# Shaping a minibinder for a DUF1059 protein

How can a helical binder cover nonpolar side chains while accommodating the charges and backbone groups among them? This site on a DUF1059 domain-containing protein from the Parcubacteria group poses that problem to an 88-residue minibinder. All structures and binding effects here are model predictions, and experiments might show otherwise.

Target sequence: MKKLTCKNVGVECDGVFEADTEDEVIKLAAEHAAAAHNLPKIPPYLEKKCRDFIKGIRDGEANETV

Starting binder: SGFSEEEIEALKKKAKKALEEAFEKELEERGVSKKAKEKLRKMLEENIDDVAEVAVEAGPSQIEAVAKLHVSIMMKDEDVQEIIKALG

A model of the two together, with the target as the first chain:
Amino acid sequence: MKKLTCKNVGVECDGVFEADTEDEVIKLAAEHAAAAHNLPKIPPYLEKKCRDFIKGIRDGEANETV
Amino acid sequence: SGFSEEEIEALKKKAKKALEEAFEKELEERGVSKKAKEKLRKMLEENIDDVAEVAVEAGPSQIEAVAKLHVSIMMKDEDVQEIIKALG
Repeated sequence: MKKLTCKNVGVECDGVFEADTEDEVIKLAAEHAAAAHNLPKIPPYLEKKCRDFIKGIRDGEANETV
Repeated sequence: SGFSEEEIEALKKKAKKALEEAFEKELEERGVSKKAKEKLRKMLEENIDDVAEVAVEAGPSQIEAVAKLHVSIMMKDEDVQEIIKALG
């Protein structure tokens, strides 16, 4: 299970996105950004930040295990 | 009606200007050192084309809002925070 929040990448929003894969989490985040932030797509720099956070690179935390 | 290639290019230029203006205003308000500002400007330039494209896609009325959102995200970035701490 992969997880990302708007606050993880510095957006002041309560958005939370959970899915089985990194790509699915990014898709959920992109749909939210379009609807809530008028951002029709996630710029490449922000997508990289999102993926790095999902992988746990920023905090050194691994994704949770089952 | 869609936008011509000339109109899209003009909108991208407007979006880049809006990004630069939001960036400069934010750094002036924070009192960031000249060294830190130079480094942060280089980081802005690395992403400015991609962000400008997204701003234009959002529409002419949204260009300033997208620019402000991007700069706000940039100011909370960990690498940006480290540069500000180190240089200014």

Each trial makes swaps in the reference, the best binder so far, beginning with the starting design.

## Trial 1

What follows from S to D at position 61 and H to P at position 70?

Prediction: The design ranks far worse, and the reference stays. Binder S61 has no steady contact, but H70 packs against and hydrogen-bonds to target Y45. The variant cannot be placed reliably, perhaps because proline disrupts helix 3.

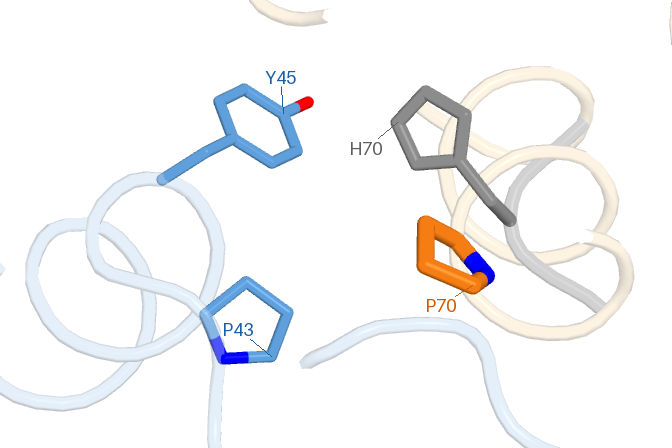
H to P at position 70, old side chain gray and new orange, with target P43 and Y45 in blue. In every panel, a dashed line is a polar contact in that particular model; the text follows the consensus of the predictions, so the two can differ.

## Trial 2

How does H to M at position 70 fare?

Prediction: It ranks better and becomes the reference. Binder M70 trades histidine's contacts with target Y45 for packing against target L39, P43 and L46, a nonpolar patch that plausibly suits flexible methionine. Binder M74 and D77 now engage target Y45, while binder V51 moves to target P43.

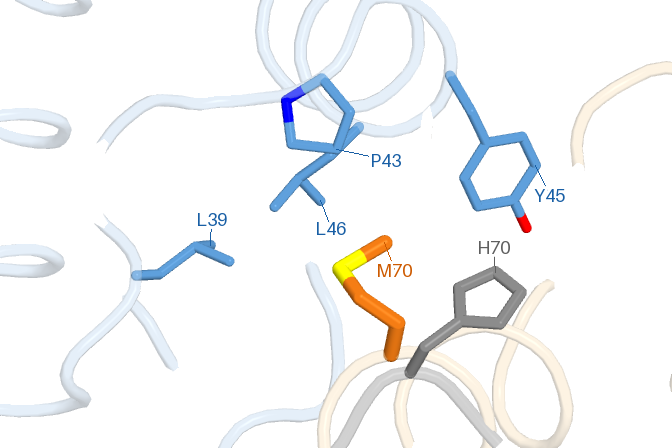
H to M at position 70, with target L39, P43, Y45 and L46.

## Trial 3

What about V to D at position 54 with M to H at position 70?

Prediction: The pair is predicted to diminish binding greatly and is dropped. Binder V54 covers target L39, P40, K41 and P43. In a shifted pose, D54 hydrogen-bonds to the backbone of target Y45 and L46, and neither new residue reaches target L39. Lost nonpolar packing probably outweighs the new bonds.

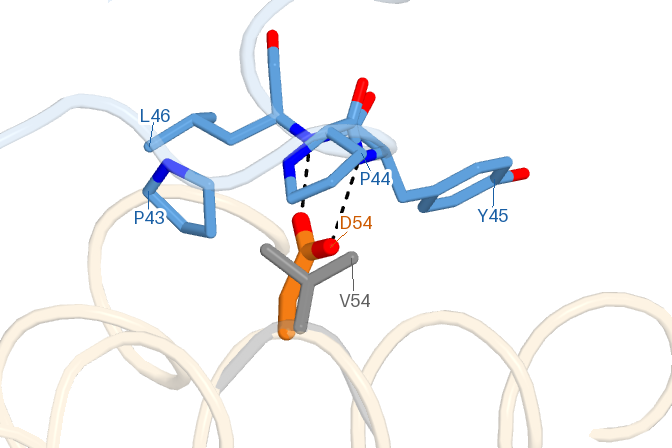
V to D at position 54, old binder overlaid on the new pose, with target P43 through L46.

## Trial 4

What comes of V to I at position 51 and A to N at position 65?

Prediction: Both carry forward, as the design ranks better. The larger binder I51 still meets target P43, and position 65 has no steady contact before or after. These contacts leave the gain unexplained.

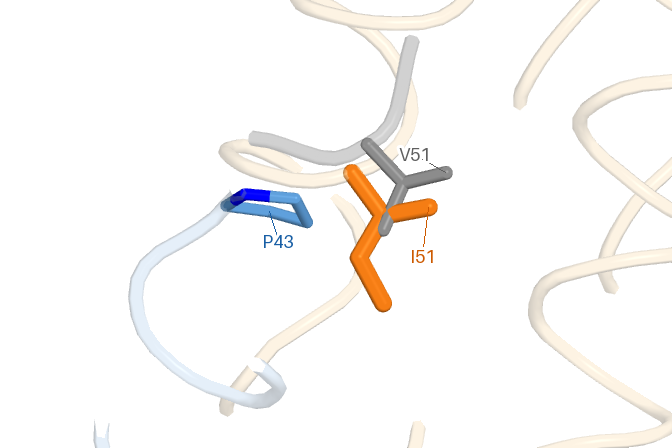
V to I at position 51, with target P43.

## Trial 5

How do D to V at position 50 and A to E at position 58 fare?

Prediction: They rank far worse and are discarded. Binder D50 and A58 rest against target P44 and P40 respectively, whereas the variant has no dependable pose. Glutamate may crowd target P40, though either swap could be responsible.

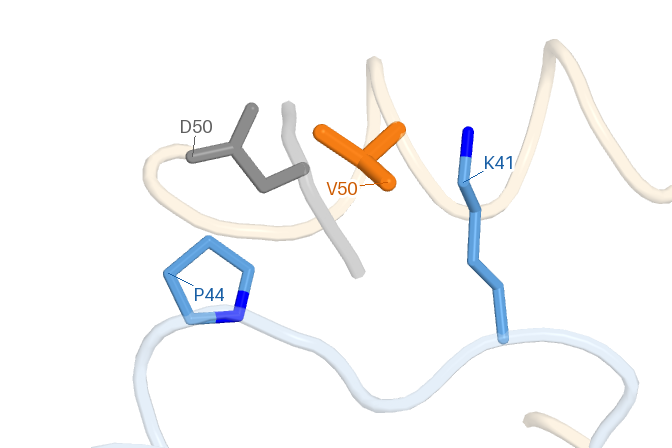
D to V at position 50, with target K41 and P44.

## Trial 6

What follows from K to Q at position 76 and D to V at position 79?

Prediction: The ranking barely moves, so the reference stays. Binder K76 and D79 give up salt bridges to target E12 and R58 respectively, while Q76 still touches target G10. The bridges seem dispensable, although new contacts with target H37 and L39 may compensate.

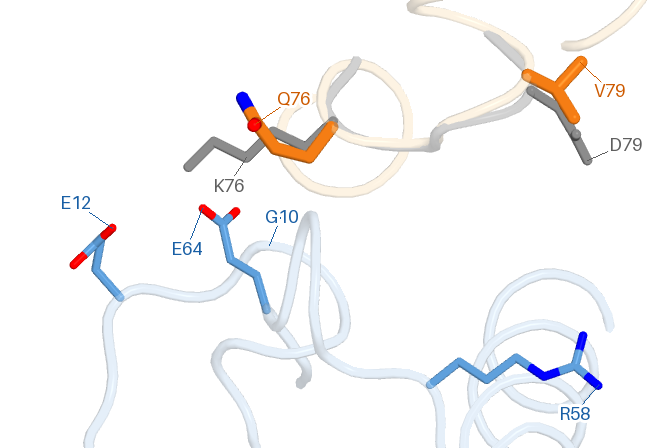
K to Q at position 76 and D to V at position 79, with target G10, E12 and R58.

## Trial 7

What about G to S at position 2, K to V at position 39 and S to Q at position 72?

Prediction: The trio is predicted to boost binding and enters the reference. Of these positions, only 72 gains a contact, a hydrogen bond to the backbone of target G10. Binder K76 loses its own bond there and its bridge to target E12. Glutamine's longer reach may help, but its effect is not isolated.

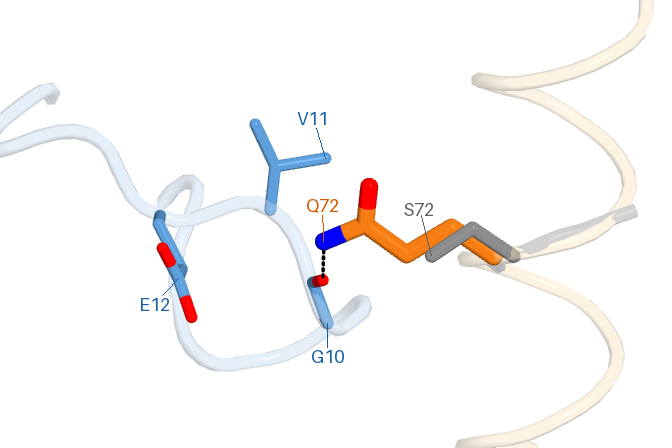
S to Q at position 72, with target G10, V11 and E12.

## Trial 8

What comes of A to V at position 18 and N to H at position 47?

Prediction: The design ranks about the same, and neither swap is kept. Binder H47 lies against target Y45 as asparagine does, and position 18 makes no steady contact.

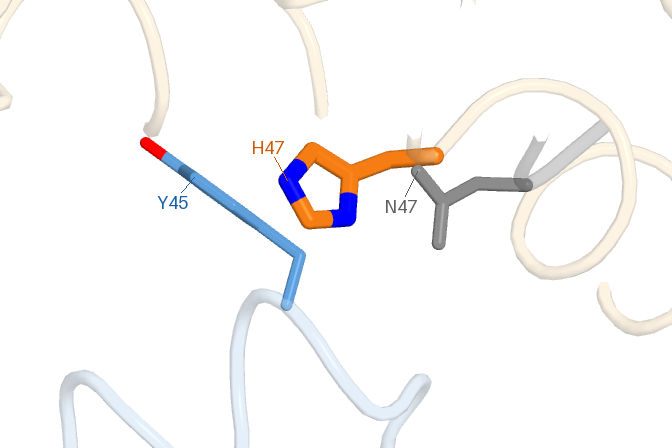
N to H at position 47, with target Y45.

## Trial 9

How do V to S at position 54, A to F at position 58 and Q to L at position 72 fare?

Prediction: They rank far worse and are dropped. No reliable pose emerges. Serine may cover target L39 and P43 poorly, phenylalanine may crowd target P40, and leucine's side chain cannot hydrogen-bond to target G10.

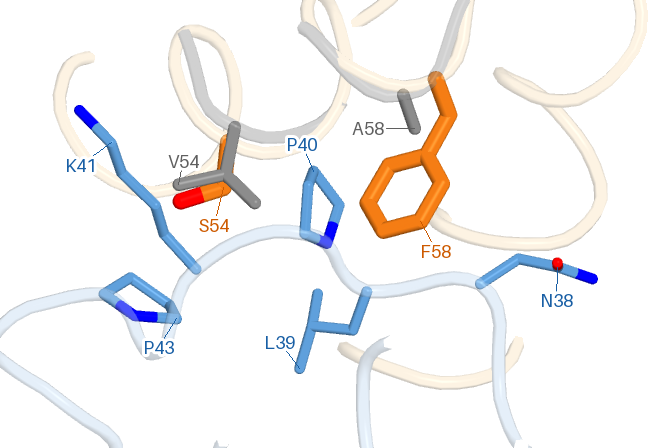
V to S at position 54 and A to F at position 58, overlaid on the reference pose, with target N38 through K41 and P43.

## Trial 10

What follows from N to H at position 47, D to E at position 50 and E to R at position 78?

Prediction: The rank is essentially unchanged, and the reference stays. Binder H47 keeps the contact with target Y45, whose backbone now bonds to binder E50. Binder R78 removes a like-charge pairing with target D59 and bonds to the backbone of target R58. Binder I51 loses target P43, possibly offsetting these additions.

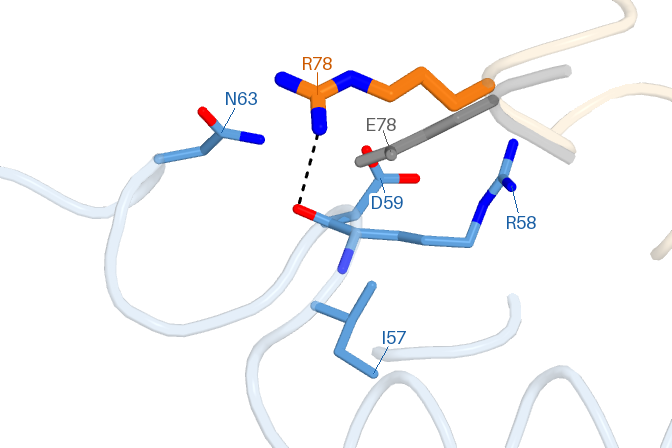
E to R at position 78, with target I57, R58, D59 and N63.

## Trial 11

What about V to A at position 32 and E to P at positions 64 and 78?

Prediction: The variant ranks about level and is not adopted. Binder positions 32 and 64 have no steady contacts. Binder P78 removes the negative charge near target D59 and only grazes target F53, suggesting that this repulsion matters little.

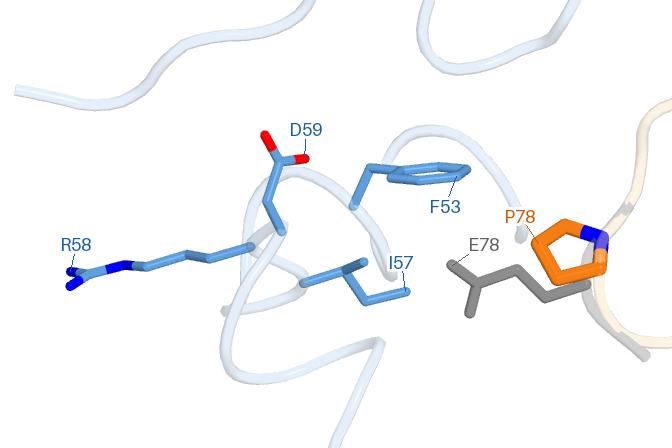
E to P at position 78, with target F53 and I57 through D59.

## Trial 12

What comes of N to M at position 47 and E to L at position 78?

Prediction: The pair is predicted to diminish binding sharply and is discarded. Binder M47 still meets target Y45, while binder L78 has no steady partner. Binder M70 loses target L46, which may contribute, but the contacts hardly explain so large a drop.

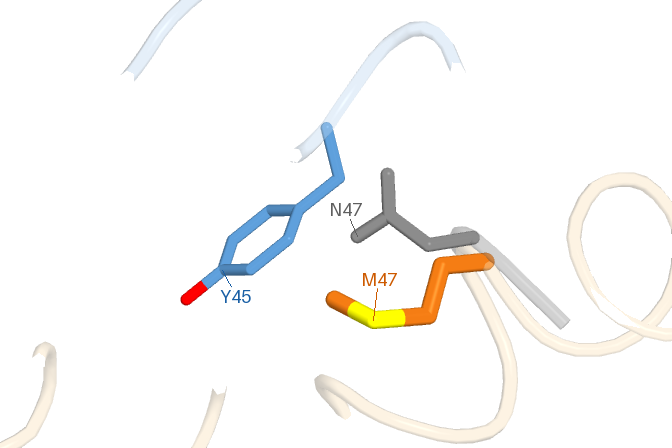
N to M at position 47, with target Y45.

## Trial 13

How do E to P at position 64 and V to A at position 71 fare?

Prediction: They rank worse, so the reference holds. Neither position steadily touches the target, before or after. Since binder P64 is tolerated in trial 11, alanine may be weakening the binder's own packing.

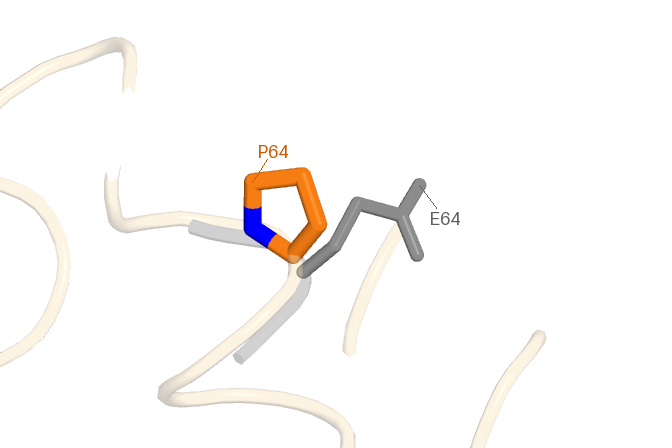
E to P at position 64, with no target residue near enough to draw.

## Trial 14

What follows from D to N at position 50 and L to V at position 69?

Prediction: The design ranks far worse and is set aside. Binder N50 retains the contact with target P44, but V69 loses leucine's packing against target V11 and L39. Valine's shorter reach is the likelier cause.

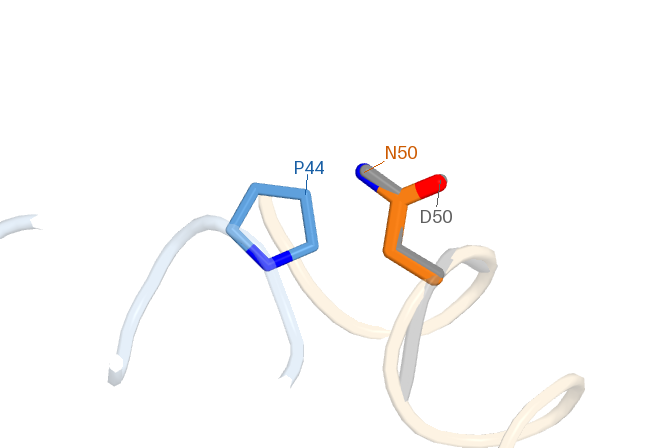
D to N at position 50, with target P44.

## Trial 15

What does D to P at position 50 do?

Prediction: Expected binding hardly changes, and the reference stays. Proline rests against target P44 just as aspartate does, so a negative charge appears unnecessary here.

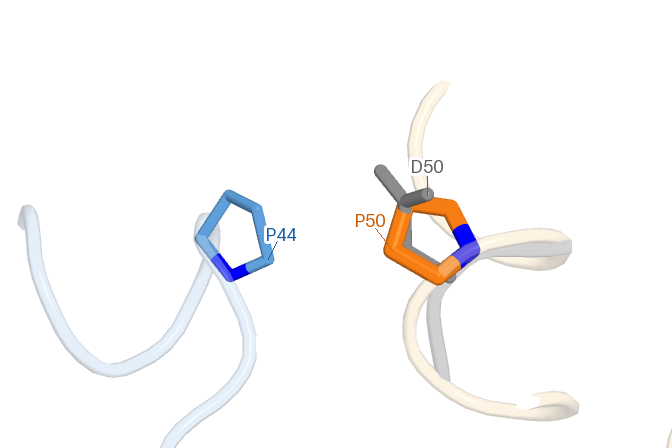
D to P at position 50, with target P44.

## Trial 16

What about L to K at position 69, K to S at position 76 and E to P at position 78?

Prediction: Ranking far worse, the trio is dropped. Binder K69 meets target H37 instead of V11 and L39. Binder S76 bonds to the backbone of target G10, and binder P78, tolerated earlier, brushes target R58. Losing leucine's nonpolar packing again seems the main cost.

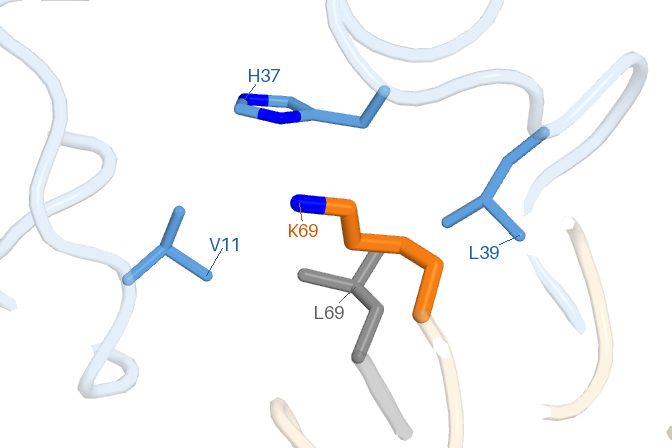
L to K at position 69, with target V11, H37 and L39.

## Trial 17

What comes of D to S at position 50 and V to A at position 66?

Prediction: The swaps are predicted to diminish binding and are not kept. Binder S50 still contacts target P44, but binder A66 scarcely reaches target L39, which valine packs against. Thinner coverage of that leucine probably matters.

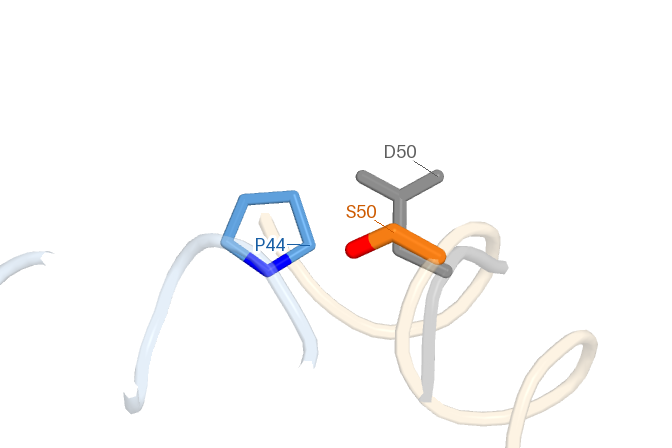
D to S at position 50, with target P44.

## Trial 18

How do R to E at position 30 and D to P at position 50 fare?

Prediction: They rank about even with the reference, which stays. Binder position 30 has no steady target contact with either charge, and proline again preserves the contact with target P44.

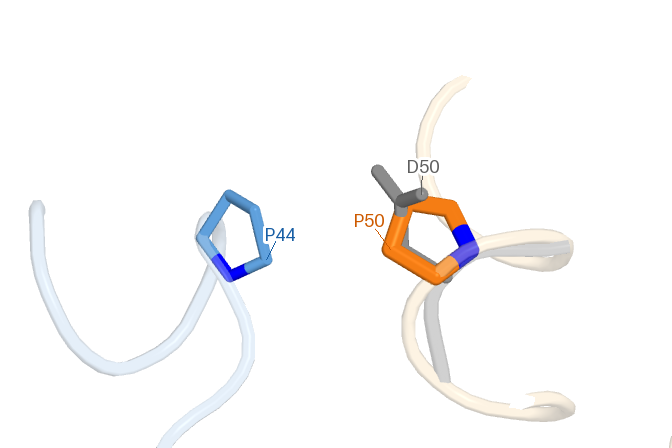
D to P at position 50, beside target P44.

## Trial 19

What follows from Q to L at position 62, I to N at position 73 and K to E at position 76?

Prediction: The design ranks far worse and is discarded. In the reference, binder Q62 hydrogen-bonds to target N38, binder I73 covers target V11 and L46, and binder K76 touches target G10. The variant has no trustworthy pose. A lost bond, polarity on a nonpolar patch and repulsion from target E12 could each contribute.

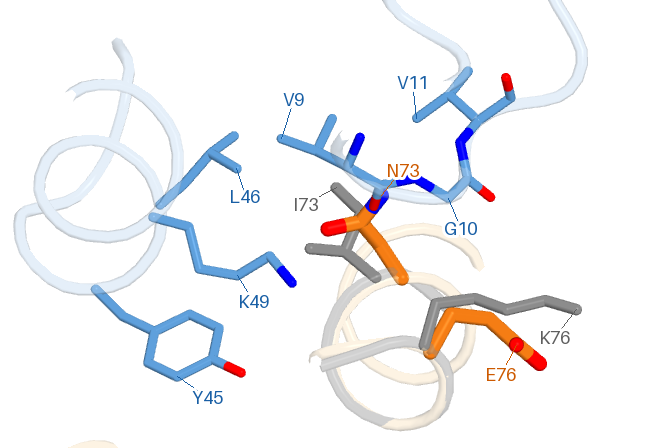
I to N at position 73 and K to E at position 76, overlaid on the reference pose, with target G10, V11, Y45 and L46.

## What this target wants

The best design comes from trial 7 and ranks far better than the start, carrying binder S2, V39, I51, N65, M70 and Q72.

Final sequence: SSFSEEEIEALKKKAKKALEEAFEKELEERGVSKKAKEVLRKMLEENIDDIAEVAVEAGPSQIENVAKLMVQIMMKDEDVQEIIKALG

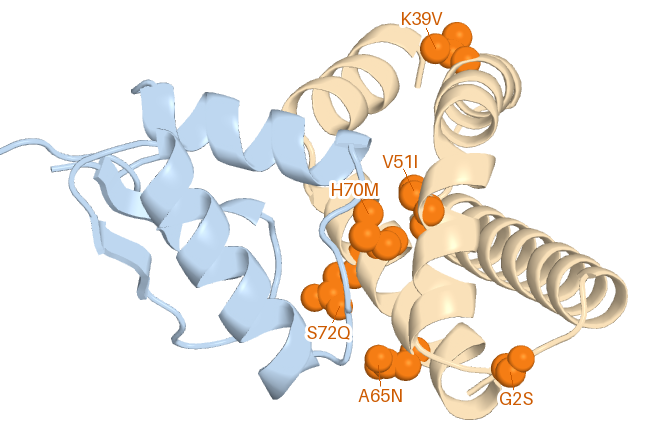
The final complex, target pale blue and binder pale orange, with side chains changed from the start as orange spheres.

The predictions favor a nonpolar face on binder helices 2 and 3 covering target V11, L39, P40, P43 and L46. Methionine at position 70 is the only gain isolated by a single swap. Combined swaps suggest keeping binder V54, V66, L69 and I73 nonpolar and no smaller, A58 small, and I51 and V71 in place.

Around that face, the favored design uses the amide side chains of binder Q62, N65 and Q72 to hydrogen-bond to target N38 and the backbones of H37 and G10. Binder positions 47, 50, 76 and 78 accept some substitutions, and tuning charges at the rim shows little predicted benefit. The predictions argue against shortening the central nonpolar side chains, making them polar or charged, enlarging position 58, or placing proline at position 70.